# Reshaping a nanobody's interface with a STAS domain protein

The target is a STAS domain-containing protein from Hyphomicrobiales bacteria, and the sequence used here may be just one domain of it.

Target sequence: MPFEVREGVVALKGACTIEEAEALHEAVRDLGDARFDLSGTSYMHTAIVQVILASGGTLAARPAEVDPVLGACLDTLRPA

Starting nanobody (VHH): QVQLVESGGGLVQAGGSLRLACIASGRIDDNRPIAWFRQAPGKEREFVAAISWIGGRQYYGESVKGRFTISRDNAKNTVYLQMNRLKPEDTAVYFCAAIGFGFDERSRFSIEYFWGQGTQVTVSS

Computed backbone of the complex, before any changes:
Amino acid sequence: MPFEVREGVVALKGACTIEEAEALHEAVRDLGDARFDLSGTSYMHTAIVQVILASGGTLAARPAEVDPVLGACLDTLRPA
Amino acid sequence: QVQLVESGGGLVQAGGSLRLACIASGRIDDNRPIAWFRQAPGKEREFVAAISWIGGRQYYGESVKGRFTISRDNAKNTVYLQMNRLKPEDTAVYFCAAIGFGFDERSRFSIEYFWGQGTQVTVSS
Repeated sequence: MPFEVREGVVALKGACTIEEAEALHEAVRDLGDARFDLSGTSYMHTAIVQVILASGGTLAARPAEVDPVLGACLDTLRPA
Repeated sequence: QVQLVESGGGLVQAGGSLRLACIASGRIDDNRPIAWFRQAPGKEREFVAAISWIGGRQYYGESVKGRFTISRDNAKNTVYLQMNRLKPEDTAVYFCAAIGFGFDERSRFSIEYFWGQGTQVTVSS
């Protein structure tokens, strides 16, 4: 599973492709105030980044590697 | 609606420096990142640098790392690109852009760019 949810923290792991966007969207919607841990990602499709940004959640940990444009977009989230 | 105007382009010899400015009006403080891209004739636009709204975190393309510096003056709504040790391969039209996402729930899976008009940088050898 490319992400886990534990105690309001959404941890993304490995390659998060467009195929995971709907499941992530549903999981995040049910939480309300999701806190994202992106430190375990190797890749994020733009759709994943958009789900994260639209959620109104916070950023608990940054991705280790990210496309510069997507990284700048993720910086619009408040830190956890 | 954000409006962006670039300035500072021109002709410079290899090894020289230029400073570009991207002056923004409207809602630049709506937490949109600002980026510089460049486009040489016959090539696709290439990412150059970006600066985030919160914290001012800076991002650089691999070909310009160590030579270019992006900075932001919030009081003037201006983002600067300091370009040092210029090479002929840096020759391009440089565009600044504000970056955002669309908000249509059914189709919002793309990055939206709001482009300035561009400024020409020419580096002679």

Numbering runs sequentially along each chain, not by an antibody scheme. The site is mostly helical. The binder's CDR3 lies across a stretch that includes target Q50, L53, V69 and C73, while CDR1 meets target A72 and T76, and CDR2 faces the charged target residues D75 and R62.

All structures and binding outcomes here are computed, and none comes from an experiment. Each design makes one or more swaps in the baseline, meaning the best design so far, and is compared with it.

## Design 1: I54F, I99P, R108F and F109L

Binder I54 rests against target T76, and I99 against target V69. Binder R108 grazes target Q50, while F109 touches target A47 and makes a backbone hydrogen bond to Q50.

So, this variant versus the baseline: the variant is predicted to bind far more weakly. It has no reliable bound structure. Proline may distort CDR3, but no swap can be singled out, and the starting design stays.

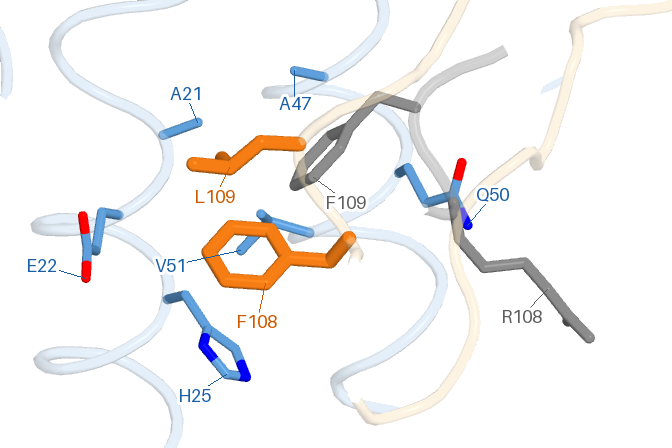
R108F and F109L near target E22, H25, A47 and Q50, with old side chains in gray, new ones in orange and target residues in blue. Here and below, any dashes link polar atoms that lie close in one sampled model; the text counts only contacts that most of the models share.

## Design 2: Y59I, F109S, S110N and I111Y

Binder Y59 hydrogen-bonds to target R62, D75 and the G71 backbone. Binder F109 and S110 make backbone hydrogen bonds to target Q50, and I111 nestles against target T46, V69 and L70.

Taken together, these swaps appear to strongly disfavor binding in the model, which cannot place the variant with confidence. Disturbing the CDR2 and CDR3 contacts at once may leave too little to anchor it.

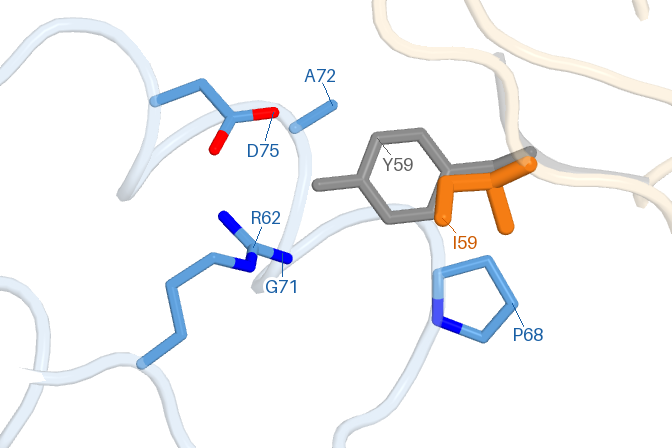
Y59I, overlaid on the baseline's pose, beside target R62, P68, G71, A72 and D75.

## Design 3: S110T

Binder S110, in CDR3, makes a backbone hydrogen bond to target Q50. Threonine keeps its hydroxyl and adds a methyl group.

Carrying S110T, the binder is improved in predicted binding and becomes the baseline. T110 only brushes Q50, but binder I111 now leans on that residue and takes over the backbone hydrogen bond. Binder F109 gains target A54, while binder I54 leaves target T76. The branched threonine probably helps by repositioning its neighbors.

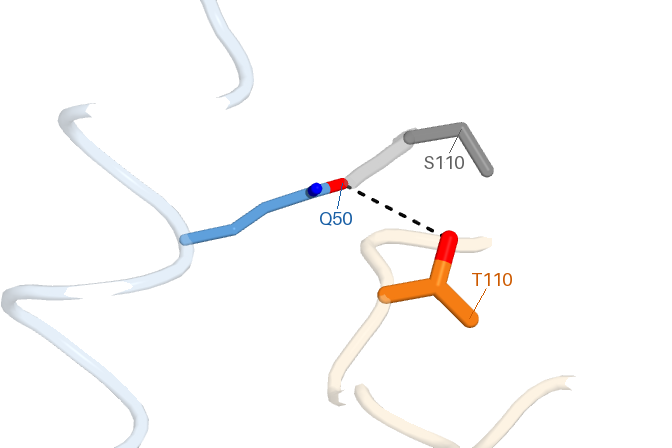
S110T beside target Q50, with the old binder overlaid on the new pose.

## Design 4: G55I

Binder G55, in CDR2, has no lasting contact with the target.

I'd call G55I a heavy loser here for predicted binding. The isoleucine reaches target D75, but binder I111 loses its hydrogen bond to target Q50 and its contact with L53 and C73. In this baseline, added bulk in CDR2 may shift the binder at CDR3's expense.

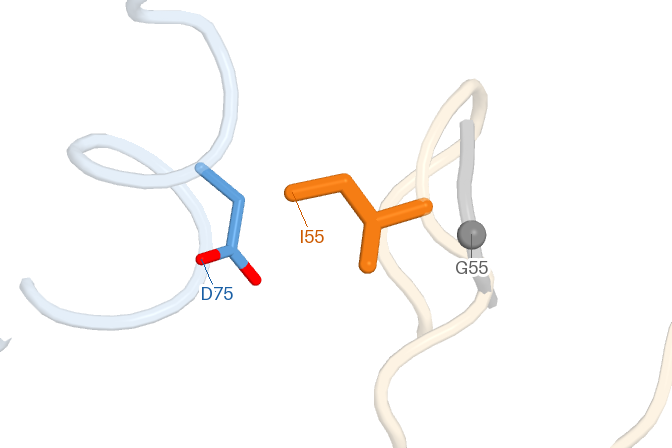
G55I beside target D75.

## Design 5: Y113K

Binder Y113, late in CDR3, lies against target V69.

In the Y113K variant, modelled recognition of the target is about the same, and the baseline keeps tyrosine. Lysine only skims V69, which suggests that the ring's contact contributes little.

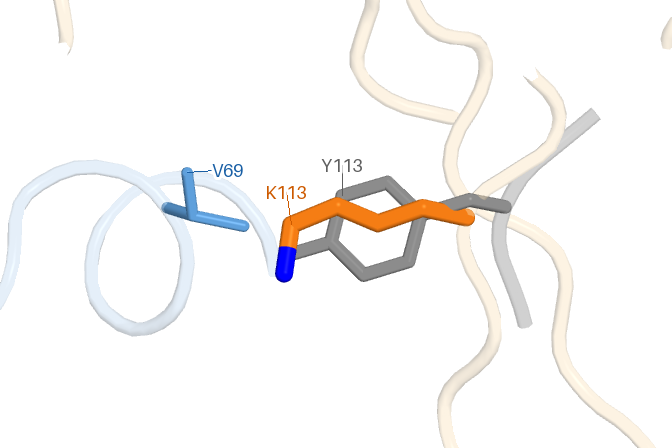
Y113K beside target V69.

## Design 6: S52G, I111W and Y113D

Binder S52 hydrogen-bonds to target D75. Binder I111 sits among target Q50, L53 and C73, and Y113 covers target V69.

Per the model, this set probably impairs recognition severely, and no dependable pose emerges. Tryptophan may be too large for the isoleucine's niche, though the lost serine hydroxyl or a charge beside V69 could also matter.

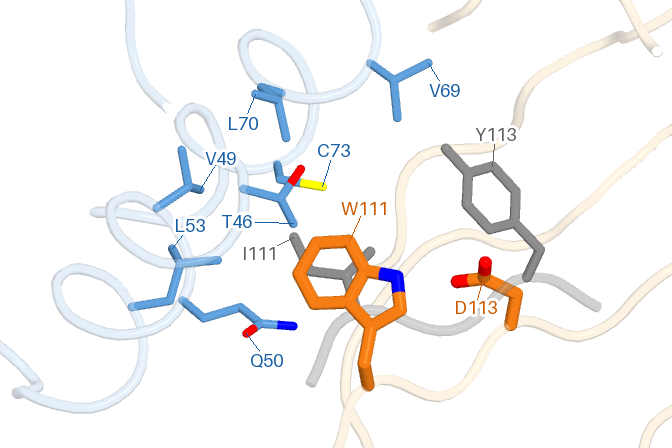
I111W and Y113D among target Q50, L53, V69, L70 and C73.

## Design 7: I54S, G55I and F109L

Binder I54 and G55 have no stable target contacts in this baseline. Binder F109 lies along target Q50, L53 and A54.

So, this variant versus the baseline: the variant is predicted to bind more tightly, and all three swaps carry forward. Binder S54 hydrogen-bonds to the backbone of target D75, which I55 also touches. Binder L109 keeps the ring's partners and adds a backbone hydrogen bond to Q50. Next door, binder R108 gains a salt bridge with target E22 and contact with H25.

G55I alone is harmful in design 4, so context matters. Perhaps the smaller side chains at 54 and 109 let both loops settle together.

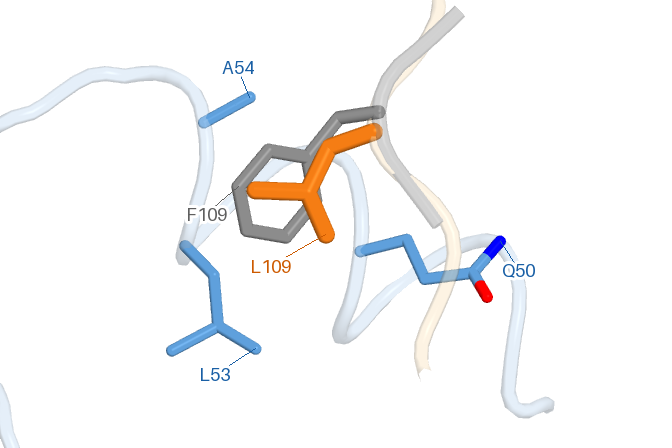
F109L beside target Q50, L53 and A54.

## Design 8: G102D

Binder G102 lies in CDR3 without a regular partner on the target.

Taken on its own, G102D appears to sharply disfavor computed binding. Aspartate finds no partner either, while binder R108 lets go of target E22 and H25, and binder I111 loses its hydrogen bond to target Q50. The loop may need glycine's backbone freedom, or may not tolerate a charge here.

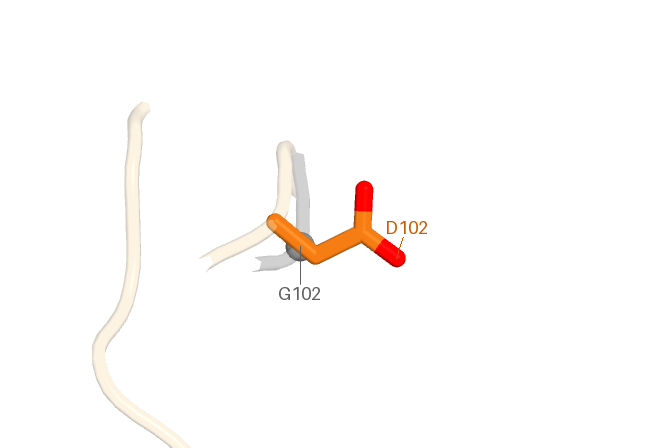
G102D, with no target residue near enough to be drawn.

## Design 9: D29S

Binder D29, in CDR1, makes no consistent contact with the target.

Carrying D29S, the binder is greatly impaired in predicted binding relative to the baseline. Serine also stays clear of the target, yet binder R108 loses target H25, and binder I111 loses target L53 and the Q50 hydrogen bond. Local contacts do not explain this distant effect.

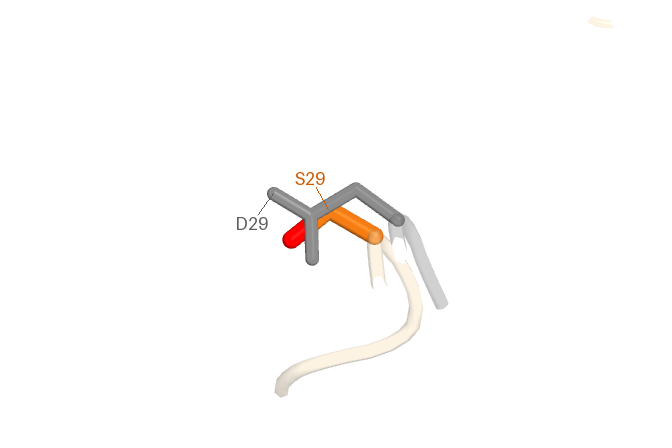
D29S, with no target residue within drawing range.

## Design 10: S52A, F101Y and I111Y

Binder S52 hydrogen-bonds to target D75. Binder F101 and I111 both press against target L53 and C73, and I111 also holds Q50.

I'd call this trio a big loser for predicted binding. The model yields no trustworthy complex. A plausible cause is that the tyrosines push extra bulk and polar hydroxyls into a snug nonpolar patch.

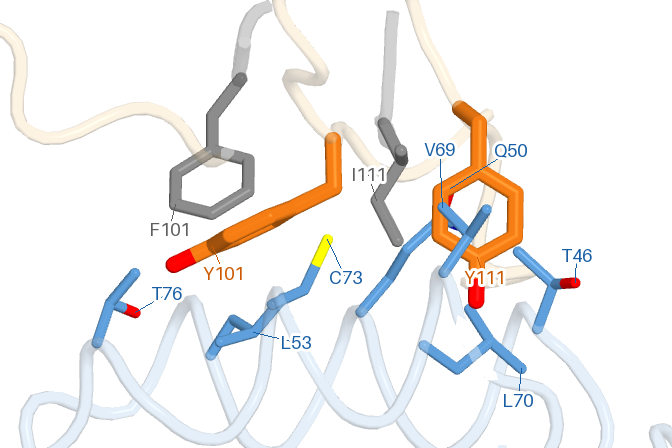
I111Y and F101Y, overlaid on the baseline's pose, near target Q50, L53, V69 and C73.

## Design 11: P33W, R57Y, Y59E and R108K

Binder P33 touches target A72 and C73. Binder R57 and Y59 engage target D75 by salt bridge and hydrogen bond respectively, and R108 pairs with target E22.

In this variant, predicted recognition of the target is far poorer, with no convincing pose. Removing a positive charge near D75 while adding a negative one probably creates repulsion, although the bulky tryptophan could also interfere.

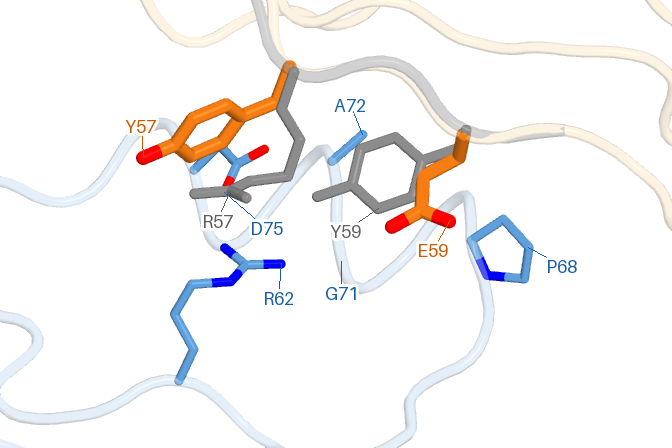
Y59E and R57Y, overlaid on the baseline's pose, near target R62, A72 and D75.

## Design 12: S54A, I55L and R108V

Binder S54 hydrogen-bonds to the backbone of target D75, and I55 rests on the same residue. Binder R108 engages target E22 and H25.

Per the model, these swaps probably impair recognition. Binder L55 still touches D75, but binder A54 and V108 have no lasting target contacts. Binder P33 also loses target C73, and I99 loses target V69. The missing polar links are a likely cause, since neither alanine nor valine has a side chain that can make them.

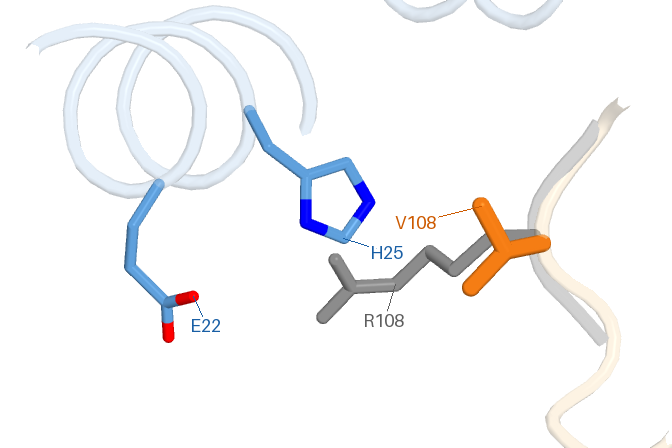
R108V near target E22 and H25.

## Design 13: S52A

Binder S52, in CDR2, sits against target D75 and hydrogen-bonds to it.

So, the S52A variant versus the baseline: the variant is expected to bind more weakly. Alanine touches D75 without the hydrogen bond, and binder P33 trades target C73 for T76. It seems to give up a polar interaction without adding enough nonpolar surface in return.

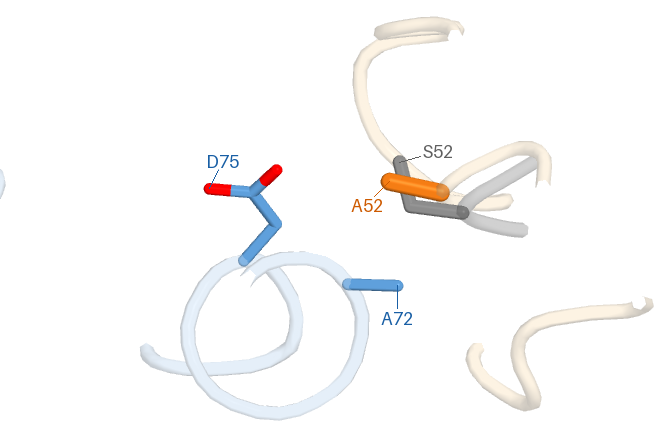
S52A beside target A72 and D75.

## Design 14: N31G, S52Y, Y59W and T110F

Binder N31 grazes target T76, and T110 grazes target Q50. Binder S52 and Y59 both hydrogen-bond to target D75, and Y59 also bonds to R62 and the G71 backbone.

Taken as a group, these swaps appear to heavily disfavor modelled binding. The variant's placement is uncertain, but larger aromatics at both 52 and 59 may overcrowd the surface around D75.

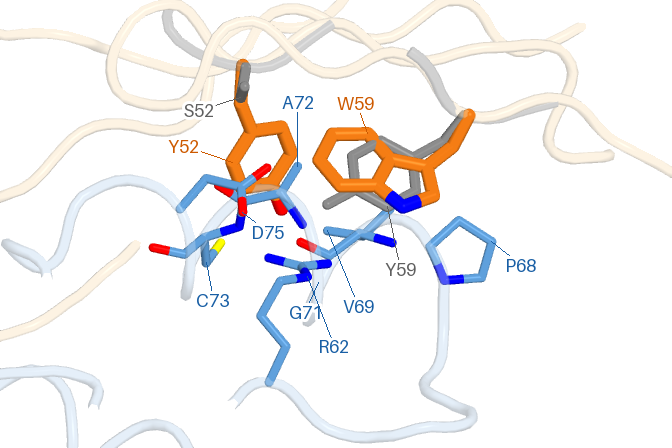
Y59W and S52Y, overlaid on the baseline's pose, near target R62, G71, A72 and D75.

## Design 15: P33I, S52I, S107G and Y113F

Binder P33 meets target A72 and C73, and S52 hydrogen-bonds to target D75. In CDR3, S107 has no regular target partner and Y113 touches target V69.

Carrying these swaps, the binder is improved in predicted binding and becomes the baseline. Binder I33 spans target A72, C73 and T76, and I52 rests on D75 without a hydrogen bond. Binder F113 keeps V69, and G107 stays free. Elsewhere, binder S54 loses its hydrogen bond to D75, I55 leaves D75, and R57 no longer lies against target R62.

Broader nonpolar contact may outweigh these losses, with isoleucine at 52 supplying bulk that alanine lacks. No single swap can take the credit.

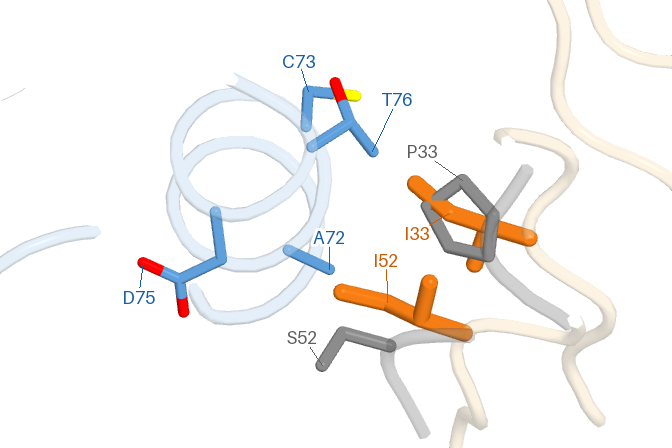
P33I and S52I against target A72, C73, D75 and T76.

## Design 16: R32K, I34M and F113Y

Binder R32 and I34, in CDR1, have no persistent target contacts. Binder F113 touches target V69.

I'd call this set a loser for predicted binding, by a wide margin. K32 and M34 stay off the target, and Y113 only brushes V69. Binder R57 regains contact with target R62, but R108 loses its salt bridge to target E22, and I111 loses target L53 and the Q50 hydrogen bond. Since earlier baselines carry Y113, I suspect the CDR1 swaps, which may alter how the loops are supported.

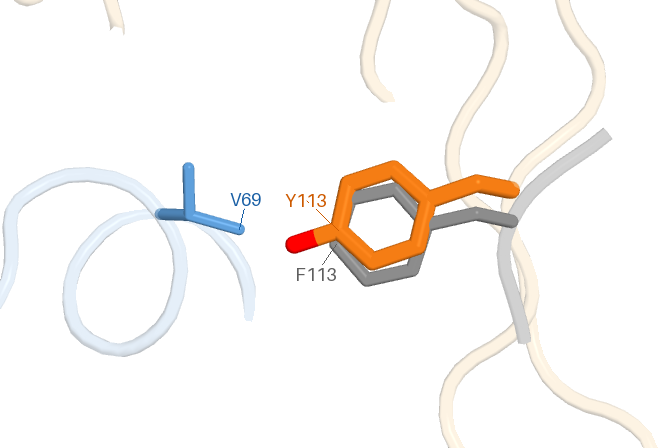
F113Y beside target V69.

## Design 17: F101I

The ring of binder F101, in CDR3, covers target L53 and C73.

In the F101I variant, computed recognition of the target is much poorer. Isoleucine scarcely reaches L53 and misses C73, and the salt bridge from binder R108 to target E22 disappears. Being nonpolar is apparently not enough here, and the ring's reach and shape probably matter.

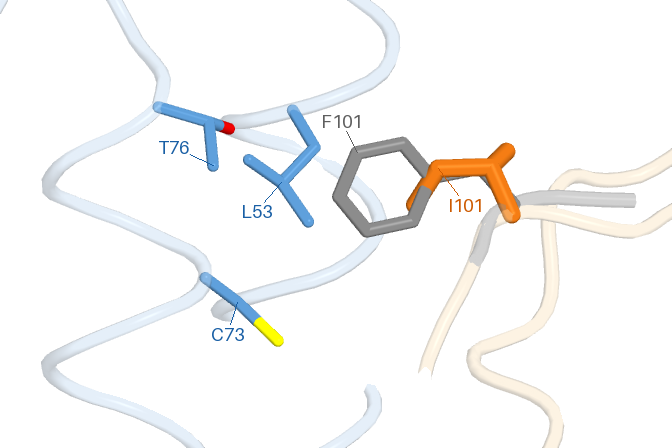
F101I near target L53, C73 and T76.

## Design 18: D30R, F103Y and F113Y

Binder D30, in CDR1, and F103, in CDR3, make no sustained target contact. Binder F113 rests against target V69.

Per the model, these swaps probably leave recognition intact, and the baseline is unchanged. R30 and Y103 find no target partners, Y113 skims V69, and binder I52 gains target A72. This tolerance of F113Y further implicates the CDR1 swaps in design 16.

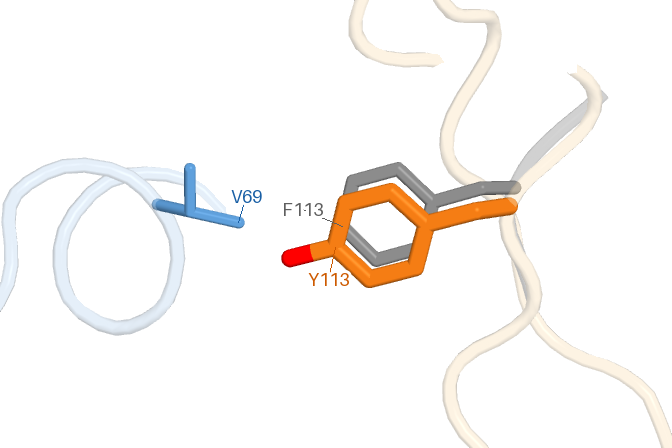
F113Y next to target V69.

## Design 19: Y59F

Binder Y59 now lies against target A72 and D75 and hydrogen-bonds to D75. Phenylalanine keeps the ring and removes the hydroxyl.

So, the Y59F variant versus the baseline: the variant is predicted to bind far more weakly. No credible bound structure is found. Because only the hydroxyl changes, its hydrogen bond to D75 is probably a key anchor.

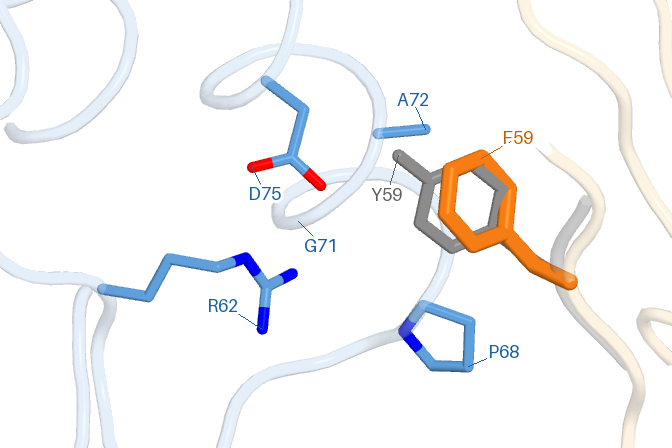
Y59F, overlaid on the baseline's pose, near target R62, A72 and D75.

## What the predictions favor for this target

The best overall is design 15, which is predicted to bind far better than the start and has a confidently modelled interface. It carries P33I, S52I, I54S, G55I, S107G, F109L, S110T and Y113F.

Final sequence: QVQLVESGGGLVQAGGSLRLACIASGRIDDNRIIAWFRQAPGKEREFVAAIIWSIGRQYYGESVKGRFTISRDNAKNTVYLQMNRLKPEDTAVYFCAAIGFGFDERGRLTIEFFWGQGTQVTVSS

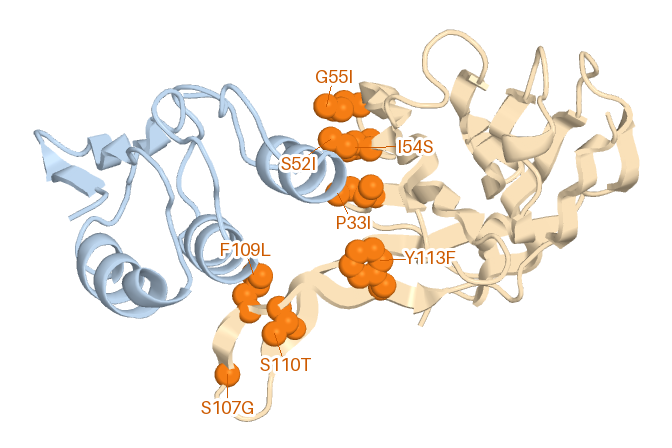
The whole final complex, with the target in pale blue, the binder in pale orange and side chains that differ from the start as orange spheres.

The predictions favor a closely fitted nonpolar core over target L53 and C73, with phenylalanine at binder 101, isoleucine at 111 and leucine alongside at 109. Threonine at 110 appears to set up the backbone hydrogen bond between binder I111 and target Q50. Isoleucines at binder 33 and 52, favored as part of a group, cover the helix from target A72 to T76.

Around that core, the model favors specific polar partners. The best supported is the hydroxyl of binder Y59 at target D75. Binder R57 also pairs with D75, and R108 with target E22, though neither arginine is tested alone. Position 113 is more forgiving.

The predictions argue against removing the Y59 hydroxyl, replacing F101 with a shorter side chain or putting alanine at 52. Large aromatics at 111 and an acid at 59 also look unfavorable, though they appear only in combinations. Finally, residues away from the target still deserve care: swapping binder D29 or G102 sharply weakens predicted binding, possibly because they hold the loops in shape.